# Minibinder variants against the mRNA interferase YafQ

The target is the mRNA interferase YafQ from Lactobacillales.

Target sequence: MKIEQTPSFKRDFKKLKKKHYDMNELKKAVETLVVQDSQRLMTKYKDHALKGQWKGYRELHIEGDWLLIYKINHEAIILTLVRTGSHDELL

Starting binder: KSEKDFEKVMTAYFFRFLENLKEVYVLFANLVRDSGLGSEEDIKGLLQMTEDQFKLLGDSFFKKGKNDYPGVSDEEIEKLAKKLIKEYKNQ

Computed backbone of the complex, before any changes:
């Protein structure tokens, strides 16, 4: 699976790193996406489709109010990391 | 799928799974490096497998083996997974 990132995701990453978020927790979530562990995505990460203006995107909950917003193109087998941060900032 | 191919096919699966995880490790190392906010020690930590990641690999390996090789015992699947993980850790 090819992994892409948006410029917004890169800015979000740097912001959270500055705030001393544990980037290993984000890494674990991305690993779970890449290997497509559906059970862990559903149970640990509460993974689900977004609606409205975010139609076609998905979110998972890393811990607390920390989200990852992403998109999967199943035809090209591409994972795009779109945004990460608090619920109130992203949504 | 024949039982005679079990070890060969499952060994290939093991290393393909590792390759997918390593792509995530490199991605995160680059994100930290490009952010300018990580020490070399932080980057080293992002490149290493944790026990959670070995558990993810082992669980995926077992599920695949059970699905594709129903005639192979649970014990044989687990034995091969443990052997490959041990060999990987010792390199």
């Amino acid at each position: 699976m090819k992994i892409e990132q948006t410029p917004s995701f890169k800015r979000d990453f740097k912001k959270l790193k500055k705030k001393h978020y544990d980037m290993n927790e984000l890494k674990k979530a991305v690993e779970t996406l890449v290997v497509q562990d559906s059970q862990r995505l559903m149970t640990k990460y509460k993974d689900h489709a977004l609606k409205g203006q975010w139609k076609g995107y998905r979110e998972l909950h890393i811990e607390g109010d920390w989200l990852l917003i992403y998109k999967i193109n199943h035809e090209a087998i591409i994972l795009t990391l779109v945004r990460t941060g608090s619920h109130d900032e992203l949504l | 799928k024949s039982e005679k191919d079990f070890e060969k096919v499952m060994t290939a699966y093991f290393f393909r799974f590792l390759e997918n995880l390593k792509e995530v490790y490199v991605l995160f190392a680059n994100l930290v490096r490009d952010s300018g906010l990580g020490s070399e020690e932080d980057i080293k930590g992002l490149l290493q497998m944790t026990e959670d990641q070995f558990k993810l690999l082992g669980d995926s390996f077992f599920k695949k083996g059970k699905n594709d090789y129903p005639g192979v015992s649970d014990e044989e699947i687990e034995k091969l997974a443990k052997k490959l993980i041990k060999e990987y850790k010792n390199q």

Every structure and every change in binding described here is a computed prediction rather than a measurement.

1. The model says E23K strengthens the interface with the target. Glu23, in binder helix 1, only grazes target Met1, whereas Lys23 donates a hydrogen bond to its backbone, a likely source of the gain. Binder Leu31, Ser60 and Lys63 also pick up contacts with target Lys10, Val35 and Asp37, respectively, while binder Leu27 leaves target Ile3. This mutant becomes the working design.

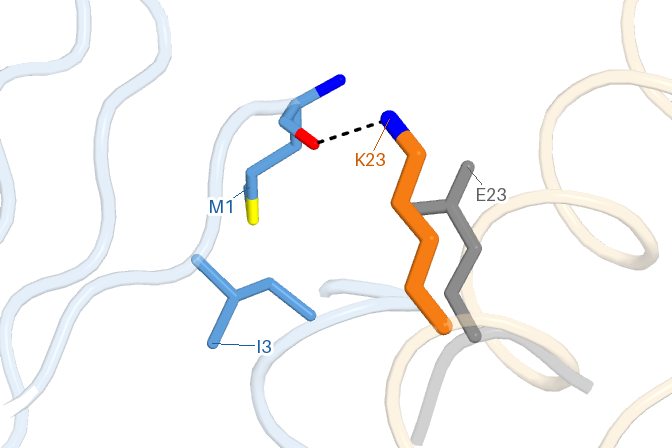
E23K beside target Met1 and Ile3, with the old side chain in gray, the new one in orange and target residues in blue. The close-ups each come from a single predicted structure, whose polar contacts are dashed; only those that persist from model to model count as bonds in the text.

2. For N20M, the predicted binding verdict is strongly unfavorable. Asn20 in binder helix 1 rests against target Val34, but with methionine there the model cannot place the binder reliably. Although a hydrophobic residue seems a natural partner for valine, this site may need a shorter or more polar one. The working design keeps Asn20.

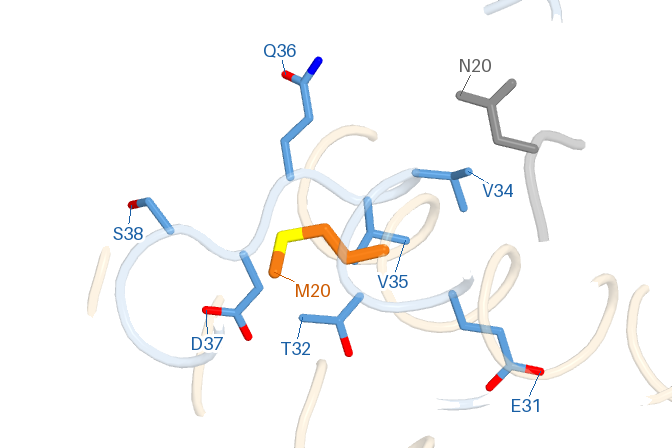
N20M laid onto the earlier design's pose, near target Glu31, Val34, Val35 and Asp37.

3. When V9D goes into the binder, predicted affinity for the target falls. Neither valine nor aspartate at this helix 1 position touches the target consistently, yet binder Leu31 loses target Lys10, and binder Leu56 loses target Glu31 and Arg40. The effect appears indirect, perhaps because aspartate is charged and a poor helix former. Val9 stays.

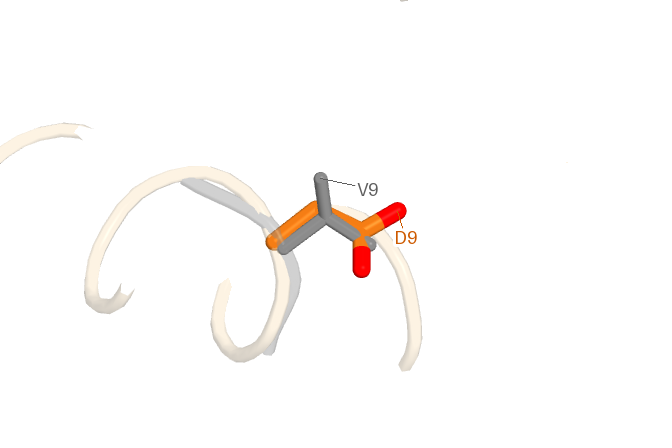
V9D with the old binder laid onto the new pose and no target residue close enough to draw.

4. The model says K23R with K63E greatly weakens the interface. In binder helix 1, Arg23 loses the hydrogen bond that lysine makes to the target Met1 backbone. In helix 3, Glu63 gives up the salt bridge to target Asp37, which it would be expected to repel. The binder shifts, and its Leu31 and Leu56 also lose contacts. The two substitutions' effects cannot be separated, and neither is kept.

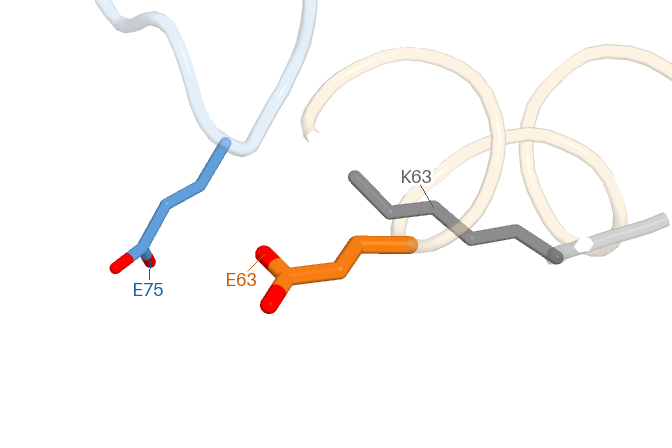
K63E with the old binder laid onto the new pose and target Glu75 drawn.

5. For L31F, the computed verdict on binding is strongly unfavorable. Leu31 in binder helix 1 nestles against target Phe9, Lys10 and Phe13, and the mutant has no dependable binding arrangement. Despite the aromatic neighbors, a rigid ring is probably too bulky for the space leucine fills. Leu31 stays.

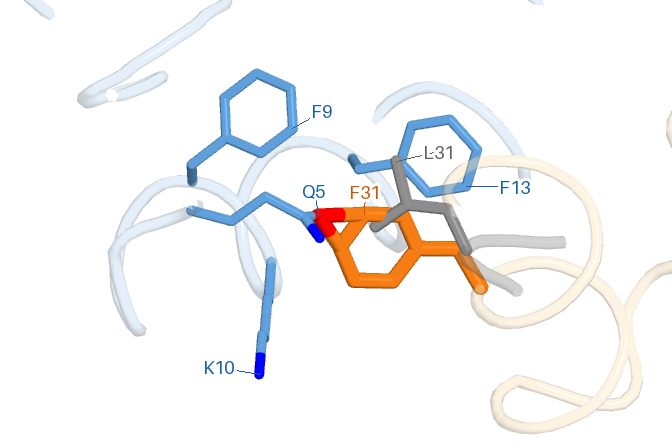
L31F among target Gln5, Phe9, Lys10 and Phe13.

6. When F17S and D42E go into the binder, predicted affinity rises. Ser17 in helix 1 keeps the contact that phenylalanine makes with target Val35. In helix 2, Asp42 has no steady partner in the working design, while the longer Glu42 forms a salt bridge with target Lys17. Binder Tyr13 gains a hydrogen bond to the target Val35 backbone, and binder Leu21 and Lys23 reach target Val34 and Ile3, respectively. In exchange, binder Val24 and Gln53 lose packing against target Glu31, and binder Leu46 loses its backbone hydrogen bond to target Lys27. Less bulk at 17 or more reach at 42 could explain the gain, and both substitutions enter the working design.

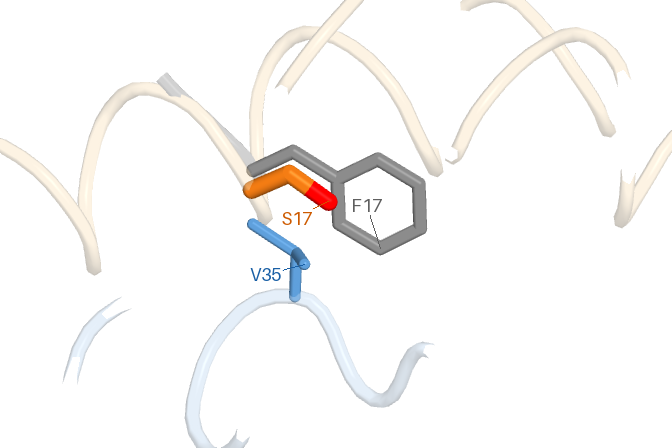
F17S beside target Val35.

7. The model says L27E with F28V severely weakens the interface. In binder helix 1, Leu27 lies against target Gln5, and Phe28 sits among target Phe13, Leu26, Lys27 and Val30. The mutant cannot be positioned with confidence. Adding a charge while shrinking its neighbor plausibly removes needed hydrophobic surface, though either change could dominate. Both are dropped.

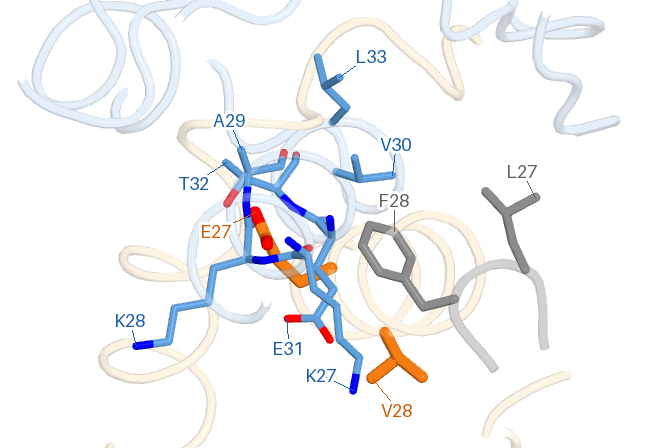
F28V and L27E laid onto the earlier design's pose, with target residues Lys27 through Leu33.

8. For Y13F with N20Q, both in binder helix 1, the predicted verdict is unfavorable. Binder Phe13 lacks the hydroxyl that bonds to the target Val35 backbone. Gln20 keeps asparagine's contact with target Val34 and adds packing and a hydrogen bond to target Met1, the latter through the target's backbone. Contacts appear elsewhere with target Lys27, Lys28 and Glu31, while others with target Ile3, Gln5 and Val34 disappear. The additions apparently fail to offset the missing hydroxyl or the longer residue at 20. The working design is unchanged.

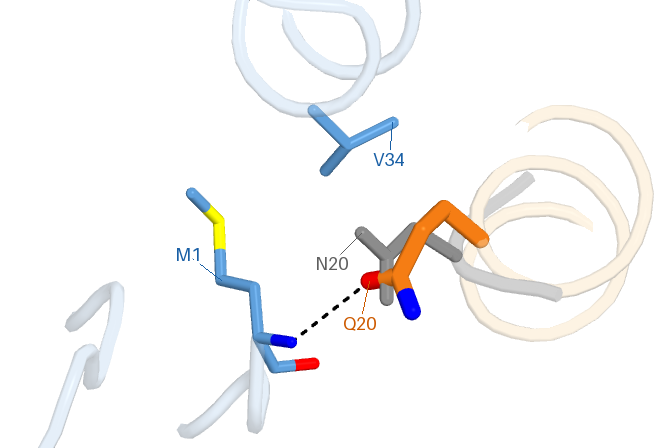
N20Q beside target Met1 and Val34.

9. When L21W and D59Y go into the binder, expected affinity falls sharply. Leu21 in helix 1 fits against target Glu31, Val34 and Val35, whereas Asp59 in helix 3 has no regular target partner. No trustworthy complex emerges for the mutant. Crowding by tryptophan is a reasonable suspicion, but it is not tested alone. Neither substitution is kept.

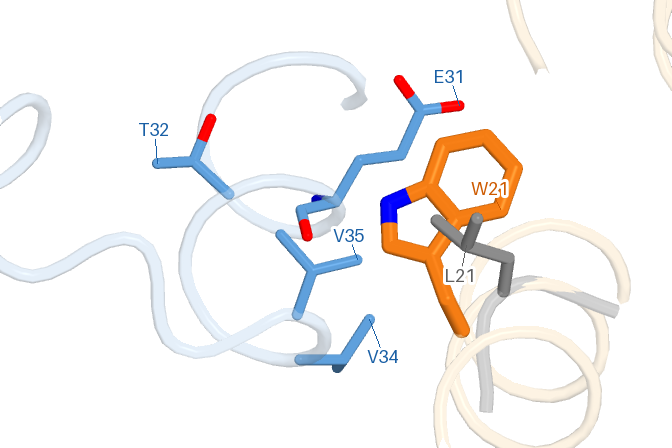
L21W laid onto the earlier design's pose, near target Glu31, Thr32, Val34 and Val35.

10. The model says L21F with L56D greatly weakens the interface. Binder Leu21 in helix 1 and Leu56 in helix 3 both touch target Glu31, and without them the binder's placement is uncertain. An aromatic ring at 21 may again be too large, and aspartate at 56 would bring a negative charge toward that glutamate. Both leucines stay.

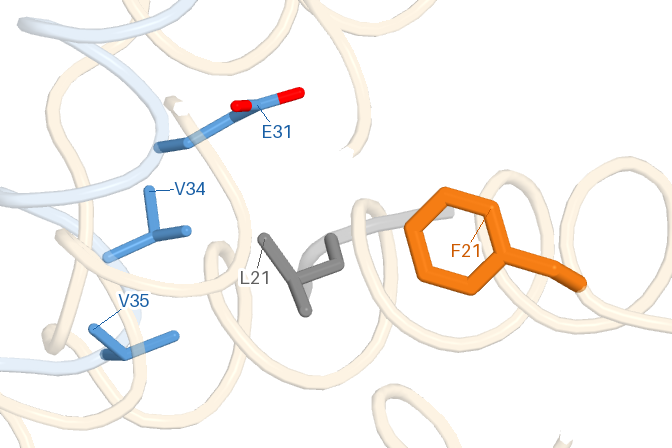
L21F laid onto the earlier design's pose, near target Glu31, Val34 and Val35.

11. For F28I, the modelled binding verdict is strongly unfavorable. Binder Phe28 spans target Phe13, Leu26, Lys27 and Val30, and replacing it alone is enough to leave the complex poorly defined. Isoleucine is hydrophobic but, like valine, is smaller and branched near the backbone, so it probably cannot cover the same surface. Phe28 stays.

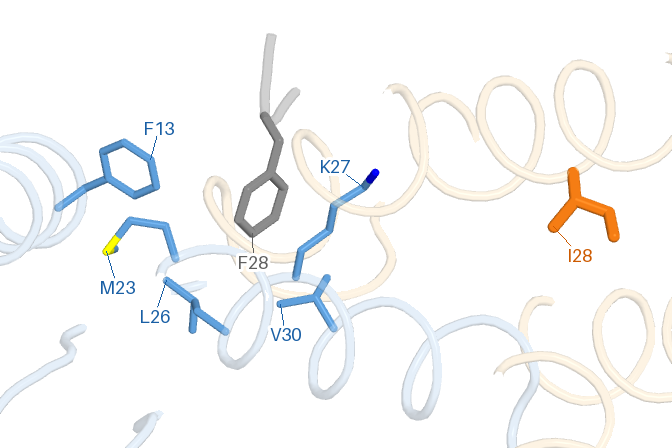
F28I laid onto the earlier design's pose, among target Phe13, Met23, Leu26, Lys27 and Val30.

12. When S35R goes into the binder, predicted affinity drops steeply. Ser35, late in helix 1, sits against target Lys14, and the arginine mutant finds no convincing fit. A long, positive side chain may both crowd the site and be repelled by target Lys14 and Lys17. The working design retains Ser35.

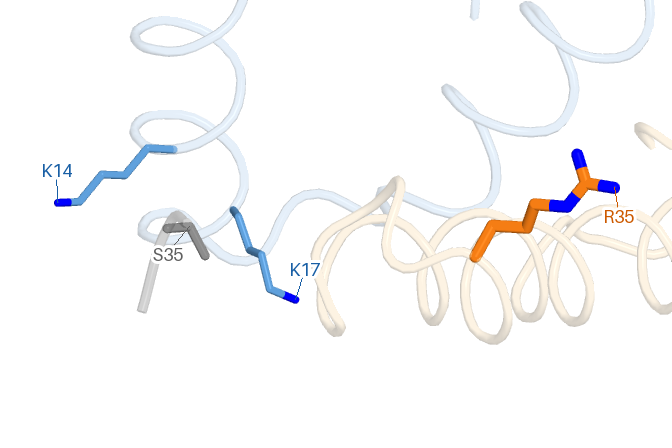
S35R laid onto the earlier design's pose, beside target Lys14 and Lys17.

13. The model says F28L severely weakens the interface. With leucine replacing the ring that lies between target Phe13 and Val30, the binder again has no reliable position. Leucine suits helices well, so branching near the backbone cannot be the whole problem at binder position 28. The size and flat aromatic face of phenylalanine seem to matter, and it stays.

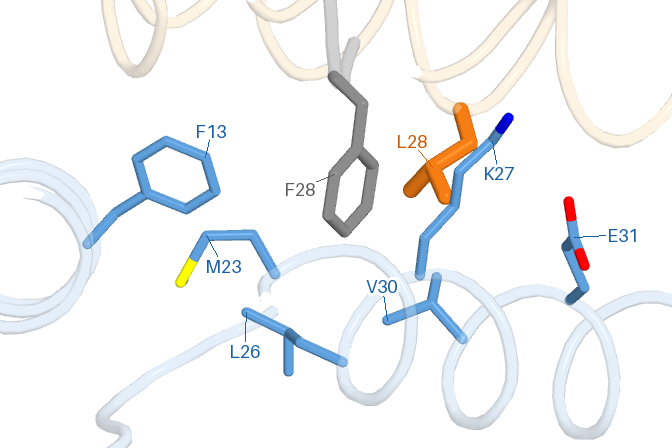
F28L laid onto the earlier design's pose, among target Phe13, Leu26, Lys27 and Val30.

14. For S35A, the predicted binding verdict is neutral. Alanine touches target Lys14 as serine does. Elsewhere, binder Leu46 regains its backbone hydrogen bond to target Lys27, and binder Lys23 slips off target Ile3. Together with the arginine result, this suggests that small size matters more at position 35 than the hydroxyl. With no clear gain, Ser35 stays.

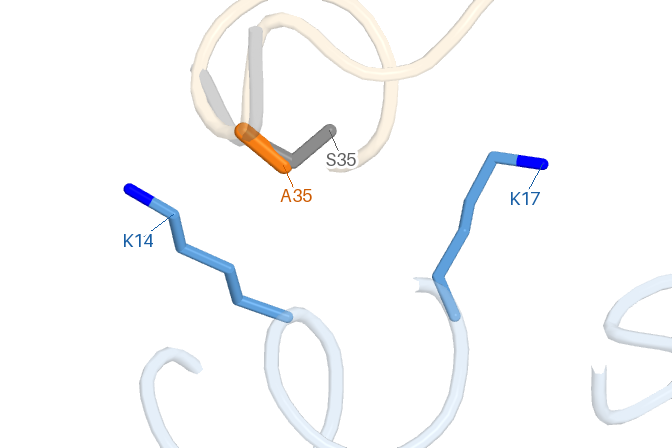
S35A beside target Lys14 and Lys17.

15. When L31E goes into the binder, computed affinity falls sharply. Leu31 now contacts target Gln5, Phe9, Lys10 and Phe13, and the model cannot settle on a complex for the mutant. Burying a carboxylate against aromatic rings probably costs more than the nearby lysine can repay. Since phenylalanine also fares badly, both shape and hydrophobicity appear to count, and Leu31 stays.

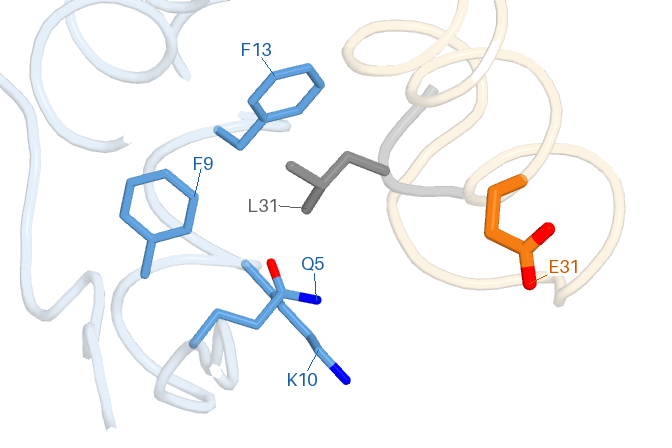
L31E laid onto the earlier design's pose, among target Gln5, Phe9, Lys10 and Phe13.

16. The model says K23Y with L46V greatly weakens the interface. Lys23 in binder helix 1 bonds to the target Met1 backbone and lies along target Ile3, while Leu46 in binder helix 2 leans on target Lys27. The mutant's binding geometry is unresolved. Tyrosine may lack lysine's flexible reach, and valine may be too short, but the pair does not show which matters. Both are dropped.

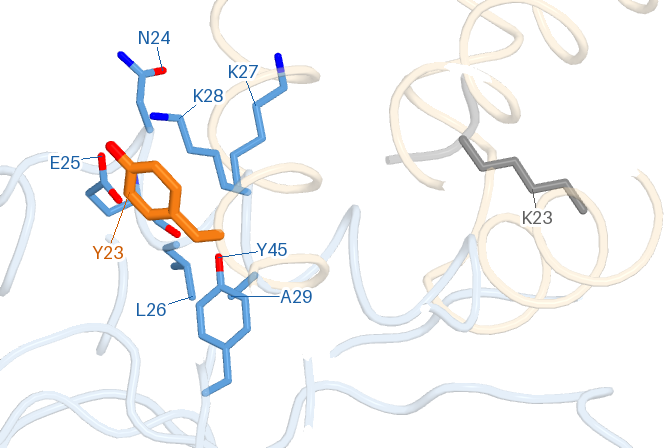
K23Y laid onto the earlier design's pose, with target residues Asn24 through Ala29 and Tyr45.

17. For K63R, the predicted binding verdict is favorable. Arg63 in binder helix 3 preserves lysine's salt bridge to target Asp37 and adds packing against target Asp37 and Gln39. Its broad guanidinium group seems to gain enough to outweigh the like charge of nearby target Arg40. Binder Leu56 replaces Ser60 against target Val35, and binder Leu21 loses target Val34. Arg63 joins the working design.

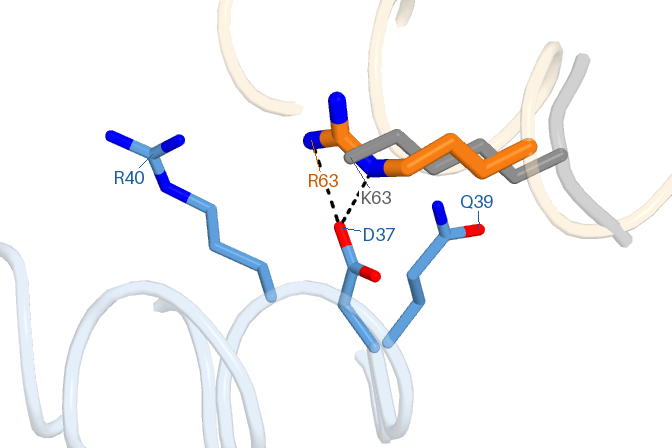
K63R beside target Asp37, Gln39 and Arg40.

18. When L27K goes into the binder, expected affinity drops steeply. Leu27 in helix 1 rests on target Gln5, and the lysine mutant yields no credible placement. That contact alone hardly explains so large a loss. The site may need a nonpolar side chain, which would also fit the earlier mutant containing L27E. Leu27 stays.

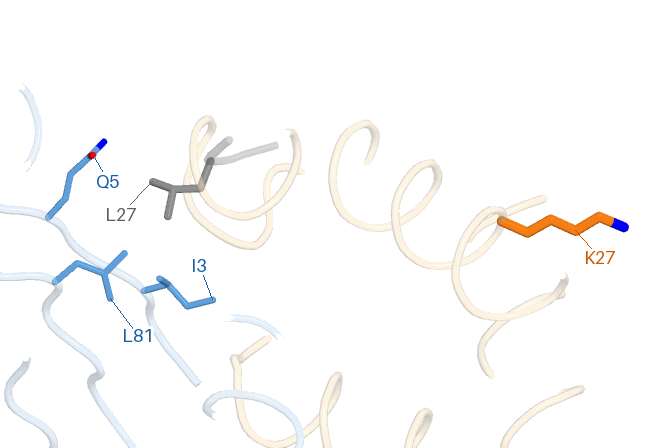
L27K laid onto the earlier design's pose, near target Ile3, Gln5 and Leu81.

19. The model says Y88A leaves the interface essentially intact. Position 88 lies in binder helix 4, where neither tyrosine nor alanine makes lasting contact with the target, which probably explains why losing the ring matters so little. The substitution is not carried forward.

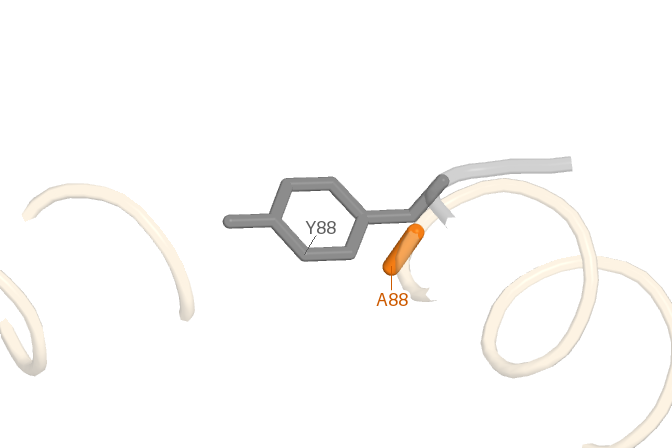
Y88A, with no target residue close enough to draw.

The best design overall is mutant 17, which carries F17S, E23K, D42E and K63R. It is predicted to bind far better than the starting binder, and its interface is modelled with confidence.

Final binder: KSEKDFEKVMTAYFFRSLENLKKVYVLFANLVRDSGLGSEEEIKGLLQMTEDQFKLLGDSFFRKGKNDYPGVSDEEIEKLAKKLIKEYKNQ

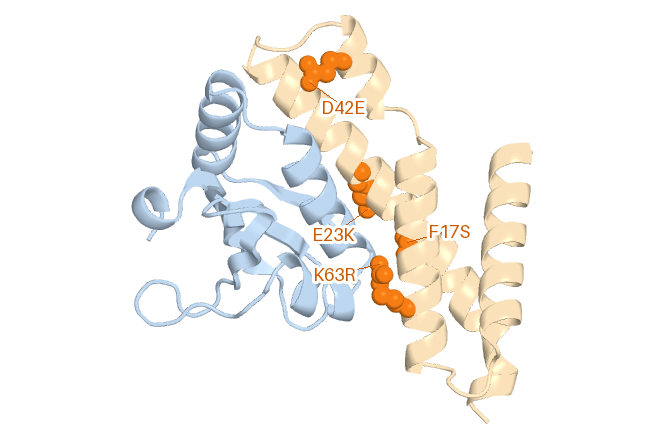
The whole final complex, with the target in pale blue, the binder in pale orange and the side chains that differ from the start as orange spheres.

Against this target, the predictions favor a helix whose hydrophobic side chains closely match the surface in size and shape. Binder position 28 wants phenylalanine against target Phe13, Leu26, Lys27 and Val30. Position 31 wants leucine beside target Phe9 and Phe13, as does position 27 beside target Gln5. Binder Leu21 and Leu56 cover target Glu31 and Val35, though the evidence for them comes only from paired substitutions. Compact residues suit the flanks, with asparagine at binder position 20 and serine or alanine at 35.

Around that core, the predictions favor long polar side chains that reach specific partners: binder Lys23 for the target Met1 backbone, and binder Arg63 for target Asp37. Binder Glu42, which pairs with target Lys17, is favored together with Ser17, in an arrangement where binder Tyr13 bonds to the target Val35 backbone.

The changes to avoid in the binder, by these predictions, are aliphatic replacements for Phe28, charges at 27 or 31, and extra bulk at 20, 31, 35 and probably 21. Like charges facing target Lys14, Glu31 or Asp37 are also suspect, and aspartate at binder position 9 is disfavored even though it makes no steady contact with the target.